An antibody Fv against a DNA-binding protein from Chloroflexota

The target, a Chloroflexota DNA-binding protein or possibly one domain of it: MARKTKLMVRVEEQHQRPLEKLLPEMVNEMGLSATADELGLSKATLGYWLLKLGINVRRVALAPGETLEVKRIS

The starting Fv, with heavy (H:) and light (L:) chains each numbered sequentially: VH: EVQLLESGGGLVQPGGSLRLSCAASGITDFRKLYLYWVRQAPGKGLEWIGSIGPGRLSFTYYADSAKGRFTISRDNSKNTLYLQMNSLRAEDTAVYYCARIKVTAEGTEYLWGQGTLVTVSS VL: DIQMTQSPSSLSASVGDRVTITCQASESIYKNFLAWYQQKPGKAPKLLIYRADILQSGVPSRFSGSGSGTDFTLTISSLQPEDFATYYCQQIIDRDTGRWTFGGGTKVEIK

This is the structural model for those sequences.
């Protein structure tokens, strides 16, 4: 449904991954601010892309040794 | 002039090690490029070996044939890509190419080096 | 991993012939990010076509690419003597990994 802009597609080609896979991986590894910086985006633009693509960023506190299983949909 | 130049190839015995270099010249923003190693055994097709991404992530990806034996790294201060090859086997004999893709609003640029020959023989 | 199957593995044709080479992917190629290369003996591959159908600057217009999804075609509209080479397809965006995958190649010999 969501139509990707020319900039979005250019980032996909540069990173050789669809944004739906790239963005969660980057945000999980390095956080929102660092991801925006790495992609050359404002945080607002990154936030808009996440919303447009239906990517949900949630903060969860885990006890030592606990894990969270992430299930990716589409 | 934008160029990639591989070096470090040569003759090595099975079980040995070799480090290949890929020096980039005429390239701005080397640190922002995806870089690739591709090899071609004599008389055979092209085989992707692995890739290294830009920036602080610098994700590396390896073909199954390279996993555990080869390591890709980069030195952005020297505009140089490396391939460390360990536990070499006869089937690693090939010409090794480095490559990069640069994507702009005007299109996509592909650049390949000339290749360097690695011969693994007892 | 995506598997790329090229057909034929080799062919012979006369100067002036229309030559068609096919490349089939085991799953749909993301947004047609598929490339075609020409390689002559002792040389690095030369990019002909990217994004399935965009001709690289400096490549003769007799080369064209078409296709989508899993099936892609490189066409040489009128084969020239300098087109003796091996041709490879390549996908550049794996949906799950950053892997490149090449087809097995098609050797074109001019009679």
């Amino acid at each position: 449904m969501a139509r990707k802009t020319k900039l979005m597609v250019r980032v996909e080609e540069q990173h050789q991954r669809p944004l739906e896979k790239l963005l969660p991986e980057m945000v999980n590894e390095m956080g929102l601010s660092a991801t925006a910086d790495e992609l050359g985006l404002s945080k607002a633009t990154l936030g808009y892309w996440l919303l447009k693509l239906g990517i949900n960023v949630r903060r969860v506190a885990l006890a030592p040794g606990e894990t969270l299983e992430v299930k990716r949909i589409s | 002039e934008v160029q990639l130049l591989e070096s470090g190839g040569g003759l090595v015995q099975p079980g040995g090690s070799l480090r290949l270099s890929c020096a980039a010249s005429g390239i701005t923003d080397f640190r922002k490029l995806y870089l690739y190693w591709v090899r071609q055994a004599p008389g055979k097709g092209l085989e992707w070996i692995g890739s290294i991404g830009p920036g602080r992530l610098s994700f590396t990806y390896y073909a199954d044939s390279a996993k555990g034996r080869f390591t890709i790294s980069r030195d952005n201060s020297k505009n140089t890509l490396y391939l460390q090859m360990n536990s070499l086997r006869a089937e690693d004999t090939a010409v090794y190419y480095c490559a990069r893709i640069k994507v702009t609003a005007e299109g996509t640029e592909y650049l390949w080096g000339q290749g360097t020959l690695v011969t693994v023989s007892s | 991993d995506i598997q790329m199957t090229q057909s034929p593995s080799s062919l012979s044709a006369s100067v002036g012939d229309r030559v068609t080479i096919t490349c089939q992917a085991s799953e749909s190629i993301y947004k047609n990010f598929l490339a075609w290369y020409q390689q002559k003996p002792g040389k690095a591959p030369k990019l002909l076509i990217y994004r399935a159908d965009i001709l690289q600057s400096g490549v003769p217009s007799r080369f064209s690419g078409s296709g989508s999804g899993t099936d892609f075609t490189l066409t040489i509209s009128s084969l020239q003597p300098e087109d003796f080479a091996t041709y490879y397809c390549q996908q550049i965006i794996d949906r799950d990994t950053g892997r490149w995958t090449f087809g097995g190649g098609t050797k074109v010999e001019i009679k």

All structures and binding outcomes here come from computer prediction, and none has been measured.

1. Q: What does L:I93H do in CDR-L3? A: It ranks worse than the starting design, which remains the reference. A branched hydrocarbon gives way to a polar ring, but neither design has a reliably placed complex, so no contact can account for the drop.

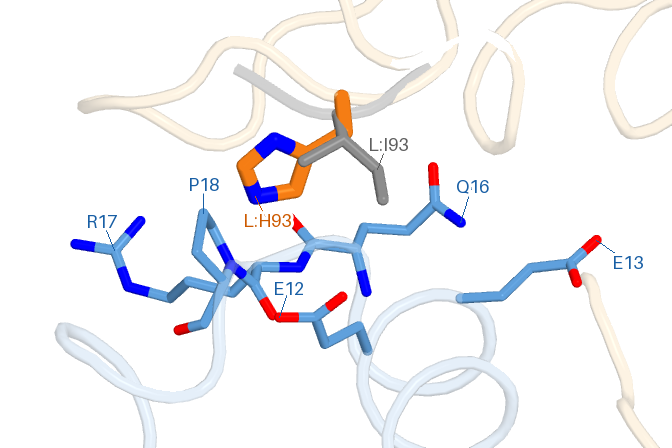
L:I93H near target E12, E13, Q16, R17 and P18, with the old side chain gray, the new one orange and target residues blue. In every panel, a dashed line is a polar contact in that particular model; the text counts only contacts that most of the models share.

2. Q: How does H:I101E fare in CDR-H3? A: The substitution is computed to be unfavorable. The binding position is uncertain with either residue. Glutamate is costly to shield from water, which could matter if this isoleucine normally lies in a sheltered spot.

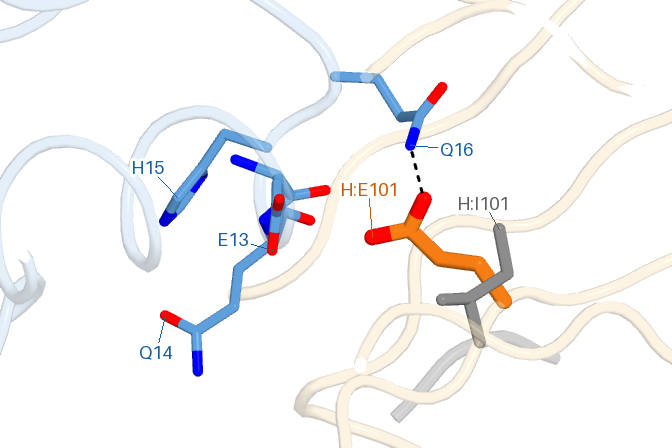
H:I101E with target E13, Q14, H15 and Q16.

3. Q: What follows from L:Y30H in CDR-L1? A: The mutant ranks about level with the reference and is not kept. Histidine is smaller than tyrosine but likewise offers a ring that can hydrogen bond. Without a settled pose, the tie says little about what this position needs.

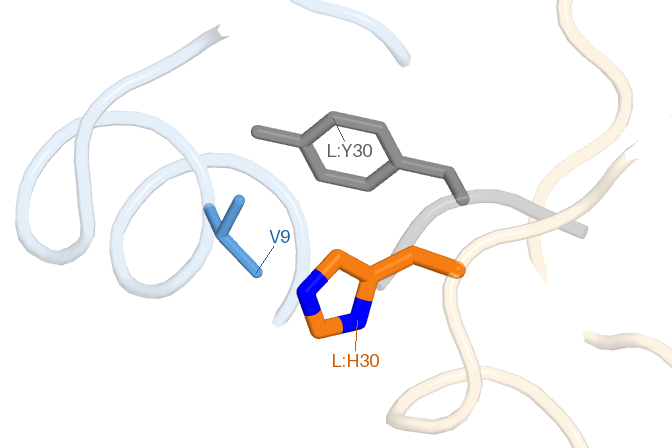
L:Y30H with target V9, the old binder overlaid on the new pose.

4. Q: Back in CDR-L3, what is the effect of L:I93T? A: It ranks worse. Threonine keeps isoleucine's branching but is shorter and carries a hydroxyl. The docking remains unresolved, though this result and the histidine one together suggest that polarity is unwelcome here.

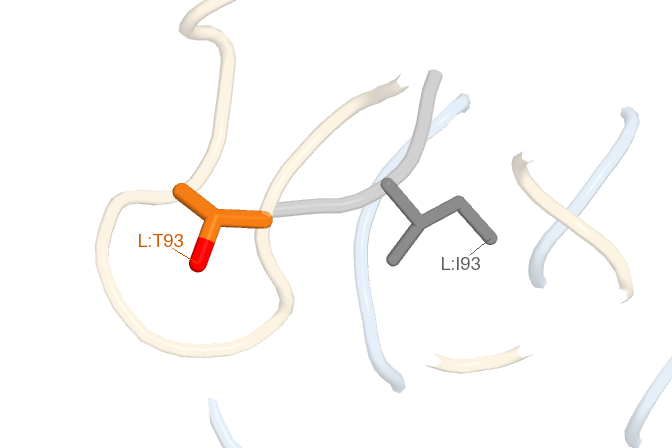
L:I93T, with the old binder overlaid on the new pose and no target residue near enough to draw.

5. Q: And L:I93F? A: This substitution is computed to be roughly neutral, so isoleucine stays. There is still no trustworthy pose. Since phenylalanine is tolerated where histidine and threonine are not, hydrophobic character may matter more than exact shape.

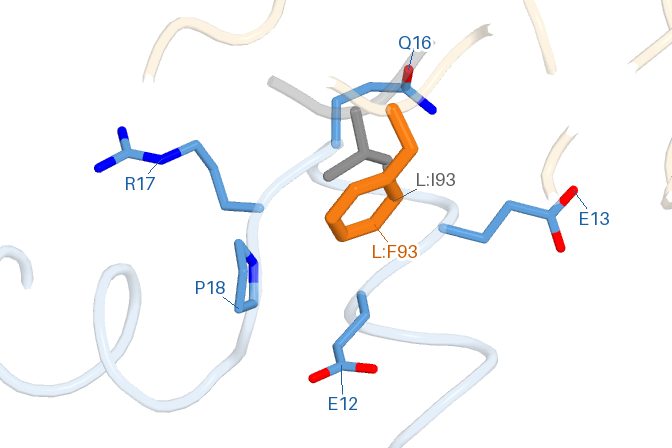
L:I93F with target E12, E13, Q16, R17 and P18.

6. Q: What happens with L:R51P in CDR-L2? A: The ranking is essentially unchanged, and arginine is retained. Proline removes a positive charge and constrains the backbone, but neither version docks convincingly enough to show how that affects the interface.

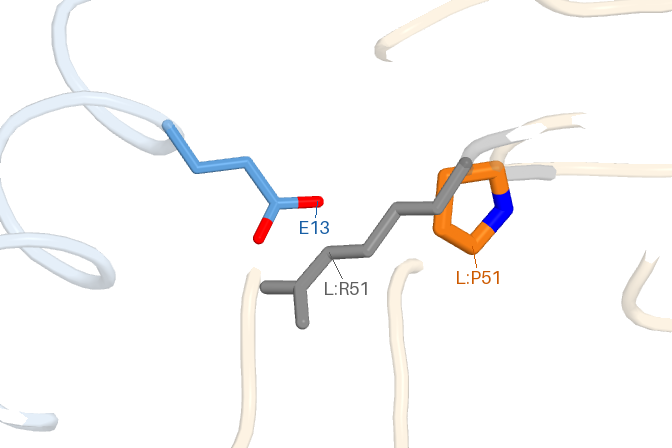
L:R51P with target E13.

7. Q: How does L:I92L + L:I93S + L:G98V compare with the reference? A: It ranks worse, and the complex remains ill defined. Serine fits the pattern of polar residues faring poorly at L:93. However, the leucine reshapes its neighbor and the valine replaces a flexible glycine, so any of these CDR-L3 changes could contribute.

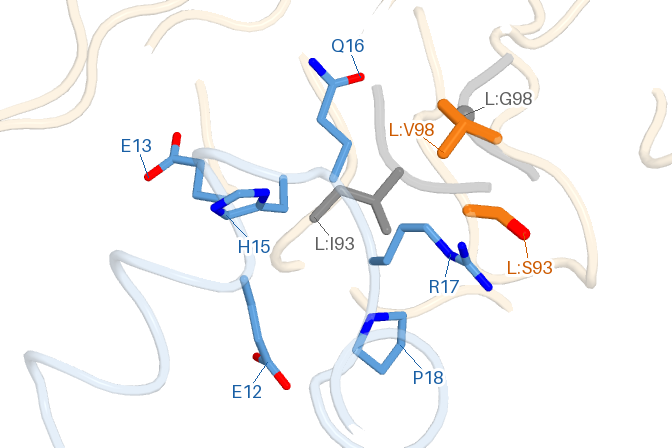
L:I93S and L:G98V with target E12, E13, H15, Q16, R17 and P18.

8. Q: What comes of L:I92T, also in CDR-L3? A: It ranks far better and becomes the reference. A defined pose now emerges, in which L:T92 only grazes target Q16. So slight a contact does not explain so large a gain. The smaller, more polar side chain may instead help the loop settle, or leave room for the glutamine.

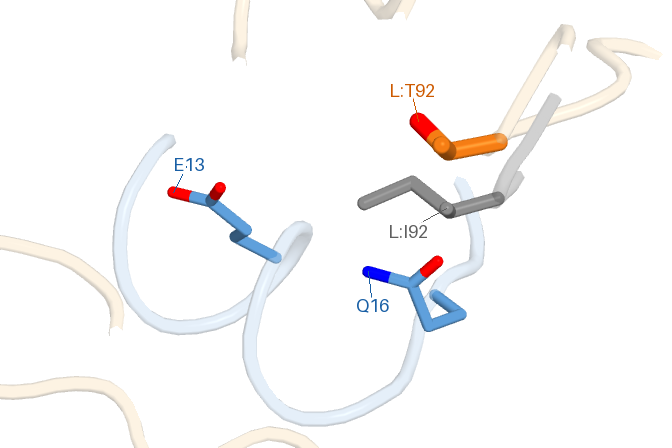
L:I92T with target E13 and Q16.

9. Q: What does the framework substitution L:Y50Q do? A: It is computed to be unfavorable. Tyrosine and glutamine both make only marginal contact with target E13, so the contacts leave the result unexplained. The aromatic ring may help support the nearby binding loops.

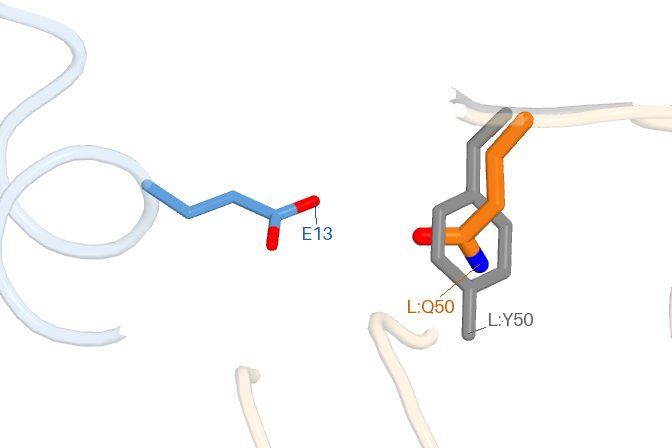
L:Y50Q with target E13.

10. Q: How does H:V103Y perform in CDR-H3? A: The mutant ranks far worse. In the reference, valine nestles against R10, E13 and Q14 on a target helix, whereas with tyrosine the pose is no longer dependable. A compact side chain can rest on the hydrocarbon portions of these long polar residues, and a large ring probably does not fit.

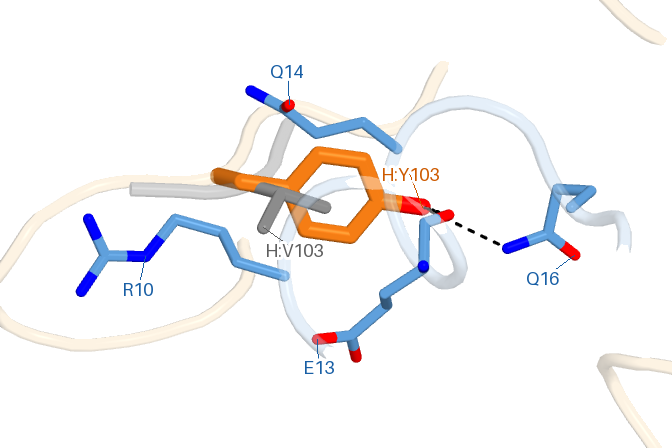
H:V103Y with target R10, E13, Q14 and Q16.

11. Q: What is the result of H:F59V + H:V103L + L:F33I? A: The combination is computed to be strongly unfavorable, and the defined pose is lost. It removes the CDR-H2 ring lying against target E25 and M26, removes the CDR-L1 ring against target E13, and enlarges the valine beside target R10, E13 and Q14. Every replacement is hydrophobic, which suggests that shape matters too, though no single change can be blamed.

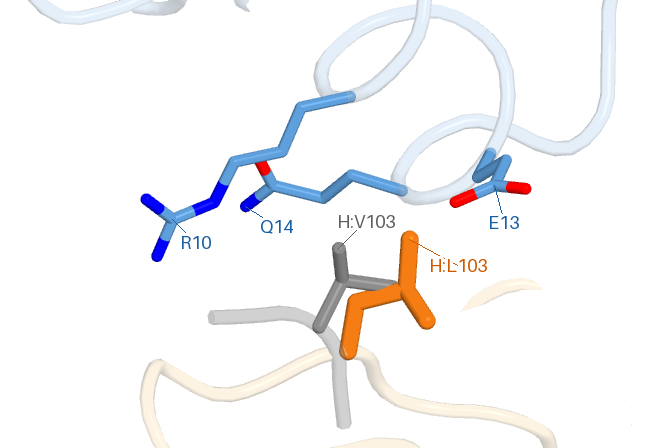
H:V103L with target R10, E13 and Q14.

12. Q: What about H:P54A in CDR-H2? A: It ranks far worse. The proline ring rests against target H15, and with alanine the binder can no longer be placed reliably. Proline both supplies a packing surface and restricts the backbone, so alanine plausibly gives up the contact and the loop's shape together.

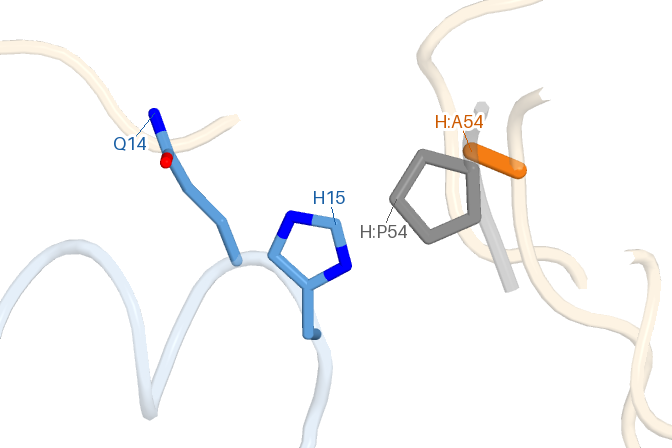
H:P54A with target Q14 and H15.

13. Q: Where does H:P54L + L:Y30D + L:D94K rank? A: Far worse than the reference, and its pose is uncertain. Besides replacing the proline against target H15, it removes L:Y30, which hydrogen bonds to target K4 and E12 and packs against E12 and P18. Aspartate has less reach and could repel that glutamate. L:D94 in CDR-L3 only brushes target P18, and the effect of reversing its charge cannot be separated from the rest.

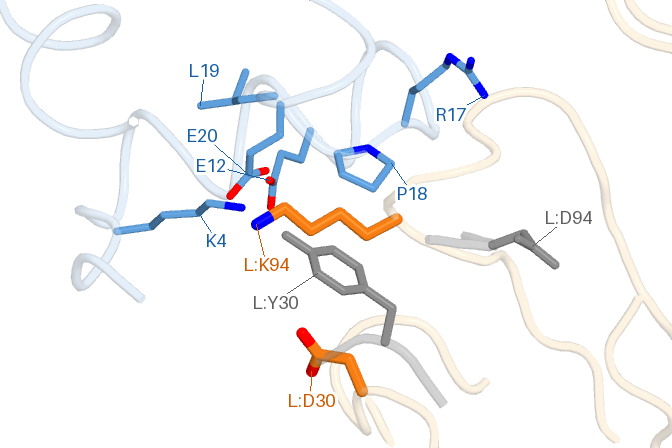
L:Y30D and L:D94K with target K4, E12 and R17 through E20, the mutant overlaid on the earlier design's pose.

14. Q: What does H:Y34R + H:P54Y + H:A105H bring? A: It is computed to be highly unfavorable, leaving no clear docking position. In the reference, H:Y34 in CDR-H1 lies against target H15 and Q16, H:P54 also meets H15, and H:A105 in CDR-H3 lightly touches target R10. Every mutant lacking the proline has fared badly, so its loss may be enough, although the arginine and histidine could add to the cost.

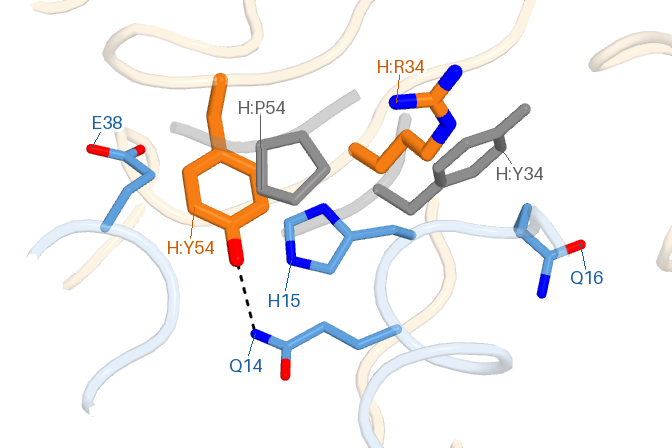
H:Y34R and H:P54Y with target Q14, H15, Q16 and E38.

15. Q: How does L:F33Y fare in CDR-L1? A: It ranks better and is carried forward as the reference. The ring still packs against target E13, now with a hydroxyl that may suit the acidic surroundings. Elsewhere, L:R51 gains a salt bridge to target E13 and L:D96 a backbone hydrogen bond to target R17, while L:K31 comes close to the like-charged target K4. The benefit may therefore come partly from a small adjustment across the light chain.

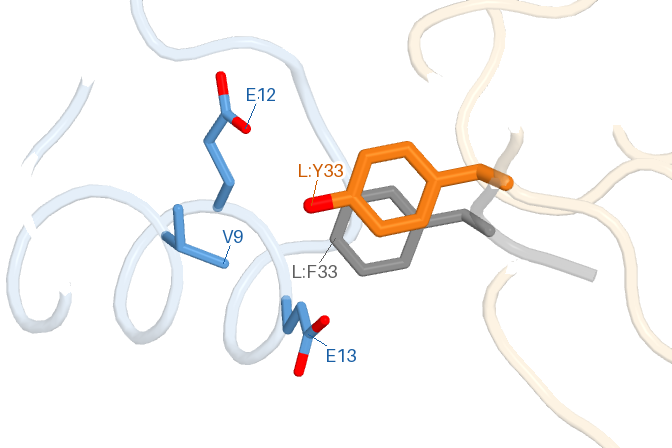
L:F33Y with target V9, E12 and E13.

16. Q: What happens with H:Y34F + L:Y30L + L:Y33D? A: This mutant ranks far worse. H:F34 preserves the packing on target H15 and Q16, but neither new CDR-L1 residue keeps a stable contact. Gone are the L:Y30 hydrogen bonds to target K4 and E12, its packing on P18, and the L:Y33 packing on E13. L:I93 also leaves target E12, and L:D96 loses its bond to R17. L:R95 newly pairs with target E12 and packs on P18, and L:K31 moves away from K4, without rescuing the result. The CDR-L1 changes are the likelier cause, especially as they put an aspartate near glutamates, but neither is isolated.

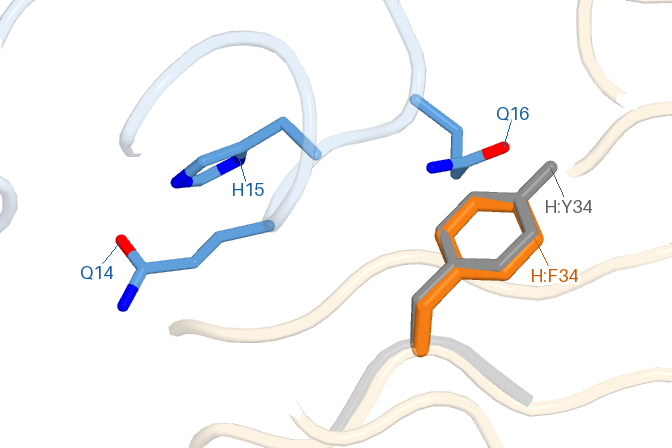
H:Y34F with target Q14, H15 and Q16.

17. Q: What is the effect of H:L57K in CDR-H2? A: It is computed to be unfavorable. Leucine packs against target M26, E29 and M30. Lysine keeps the latter two and forms a salt bridge with E29, but loses M26. H:F59 also slips off target L22, while L:I93 gains contact with target E13. An exposed charge pair apparently does not repay the lost hydrophobic packing.

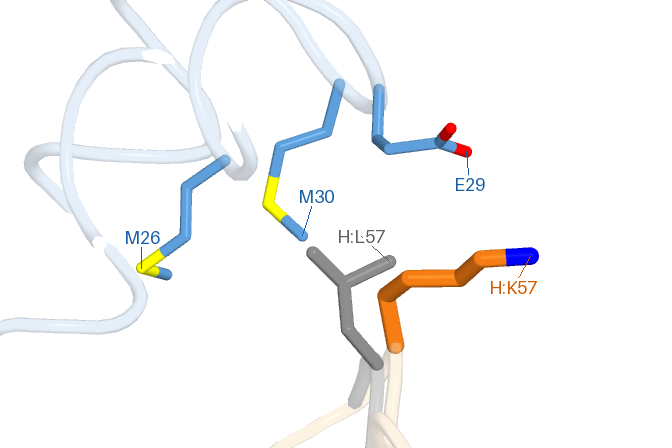
H:L57K with target M26, E29 and M30.

18. Q: How does H:R31S + L:D94N + L:W100K compare? A: It ranks better and becomes the reference. In CDR-L3, L:K100 packs against target Q16 as the tryptophan did and adds a hydrogen bond to it, while L:N94 just skims target P18, like the aspartate before it. In CDR-H1, serine gives up the arginine's salt bridge to target E38 and makes no lasting contact. The L:I93 packing on target E12 and the L:D96 backbone bond to R17 also disappear. The new bond to Q16 is a plausible source of the gain, but the credit belongs to the set.

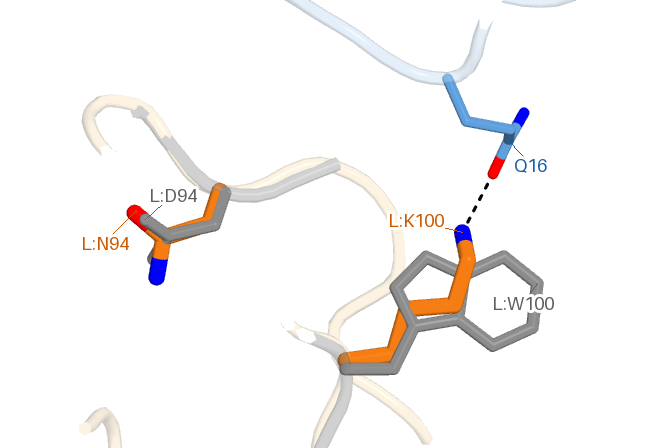
L:W100K and L:D94N with target Q16.

The best design overall carries H:R31S + L:F33Y + L:I92T + L:D94N + L:W100K. It ranks far better than the start and has a confidently predicted interface.

Its sequence: VH: EVQLLESGGGLVQPGGSLRLSCAASGITDFSKLYLYWVRQAPGKGLEWIGSIGPGRLSFTYYADSAKGRFTISRDNSKNTLYLQMNSLRAEDTAVYYCARIKVTAEGTEYLWGQGTLVTVSS VL: DIQMTQSPSSLSASVGDRVTITCQASESIYKNYLAWYQQKPGKAPKLLIYRADILQSGVPSRFSGSGSGTDFTLTISSLQPEDFATYYCQQTINRDTGRKTFGGGTKVEIK

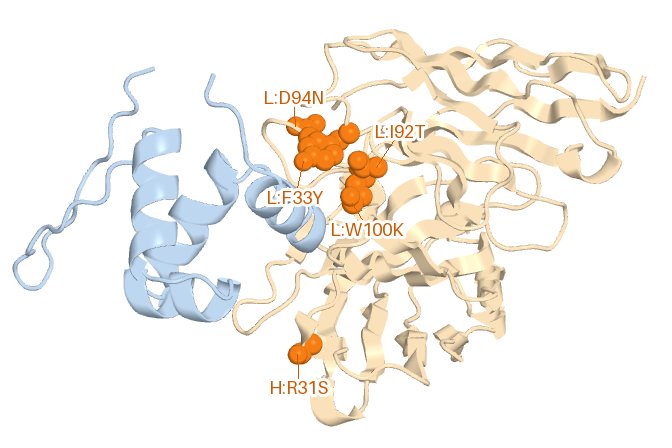
The final complex, with the target pale blue, the binder pale orange and side chains that differ from the start as orange spheres.

What does this target want from a binder? Around target R10 to P18, the predictions favor closely fitted side chains: a compact valine at H:103 against R10, E13 and Q14, proline at H:54 against H15, and hydrophobic residues at H:101 and L:93 beside Q16. The final model also places the H:Y34 ring against H15 and Q16, and has L:K100 hydrogen bonding to Q16. Threonine is strongly favored over isoleucine at L:92, despite making little contact.

Beside the acidic target E12 and E13, the predictions favor rings that can also hydrogen bond. In the final design, L:Y30 bonds to K4 and E12, while L:Y33 bonds to E12 and packs on E13. Along target L22 to M30, they favor hydrophobic packing, supplied by H:L57 and H:F59. Further polar links join H:R56 to target E38, H:Y61 to R17, H:T108 to E13 and L:D96 to K21, though none of these binder positions is varied.

The predictions argue against replacing H:P54, putting a bulky ring at H:103, making L:93 polar or H:101 acidic, and trading L:Y50 for glutamine. They also discourage stripping the CDR-L1 rings, on evidence from combined substitutions only, and giving up methionine packing at H:57 for a salt bridge.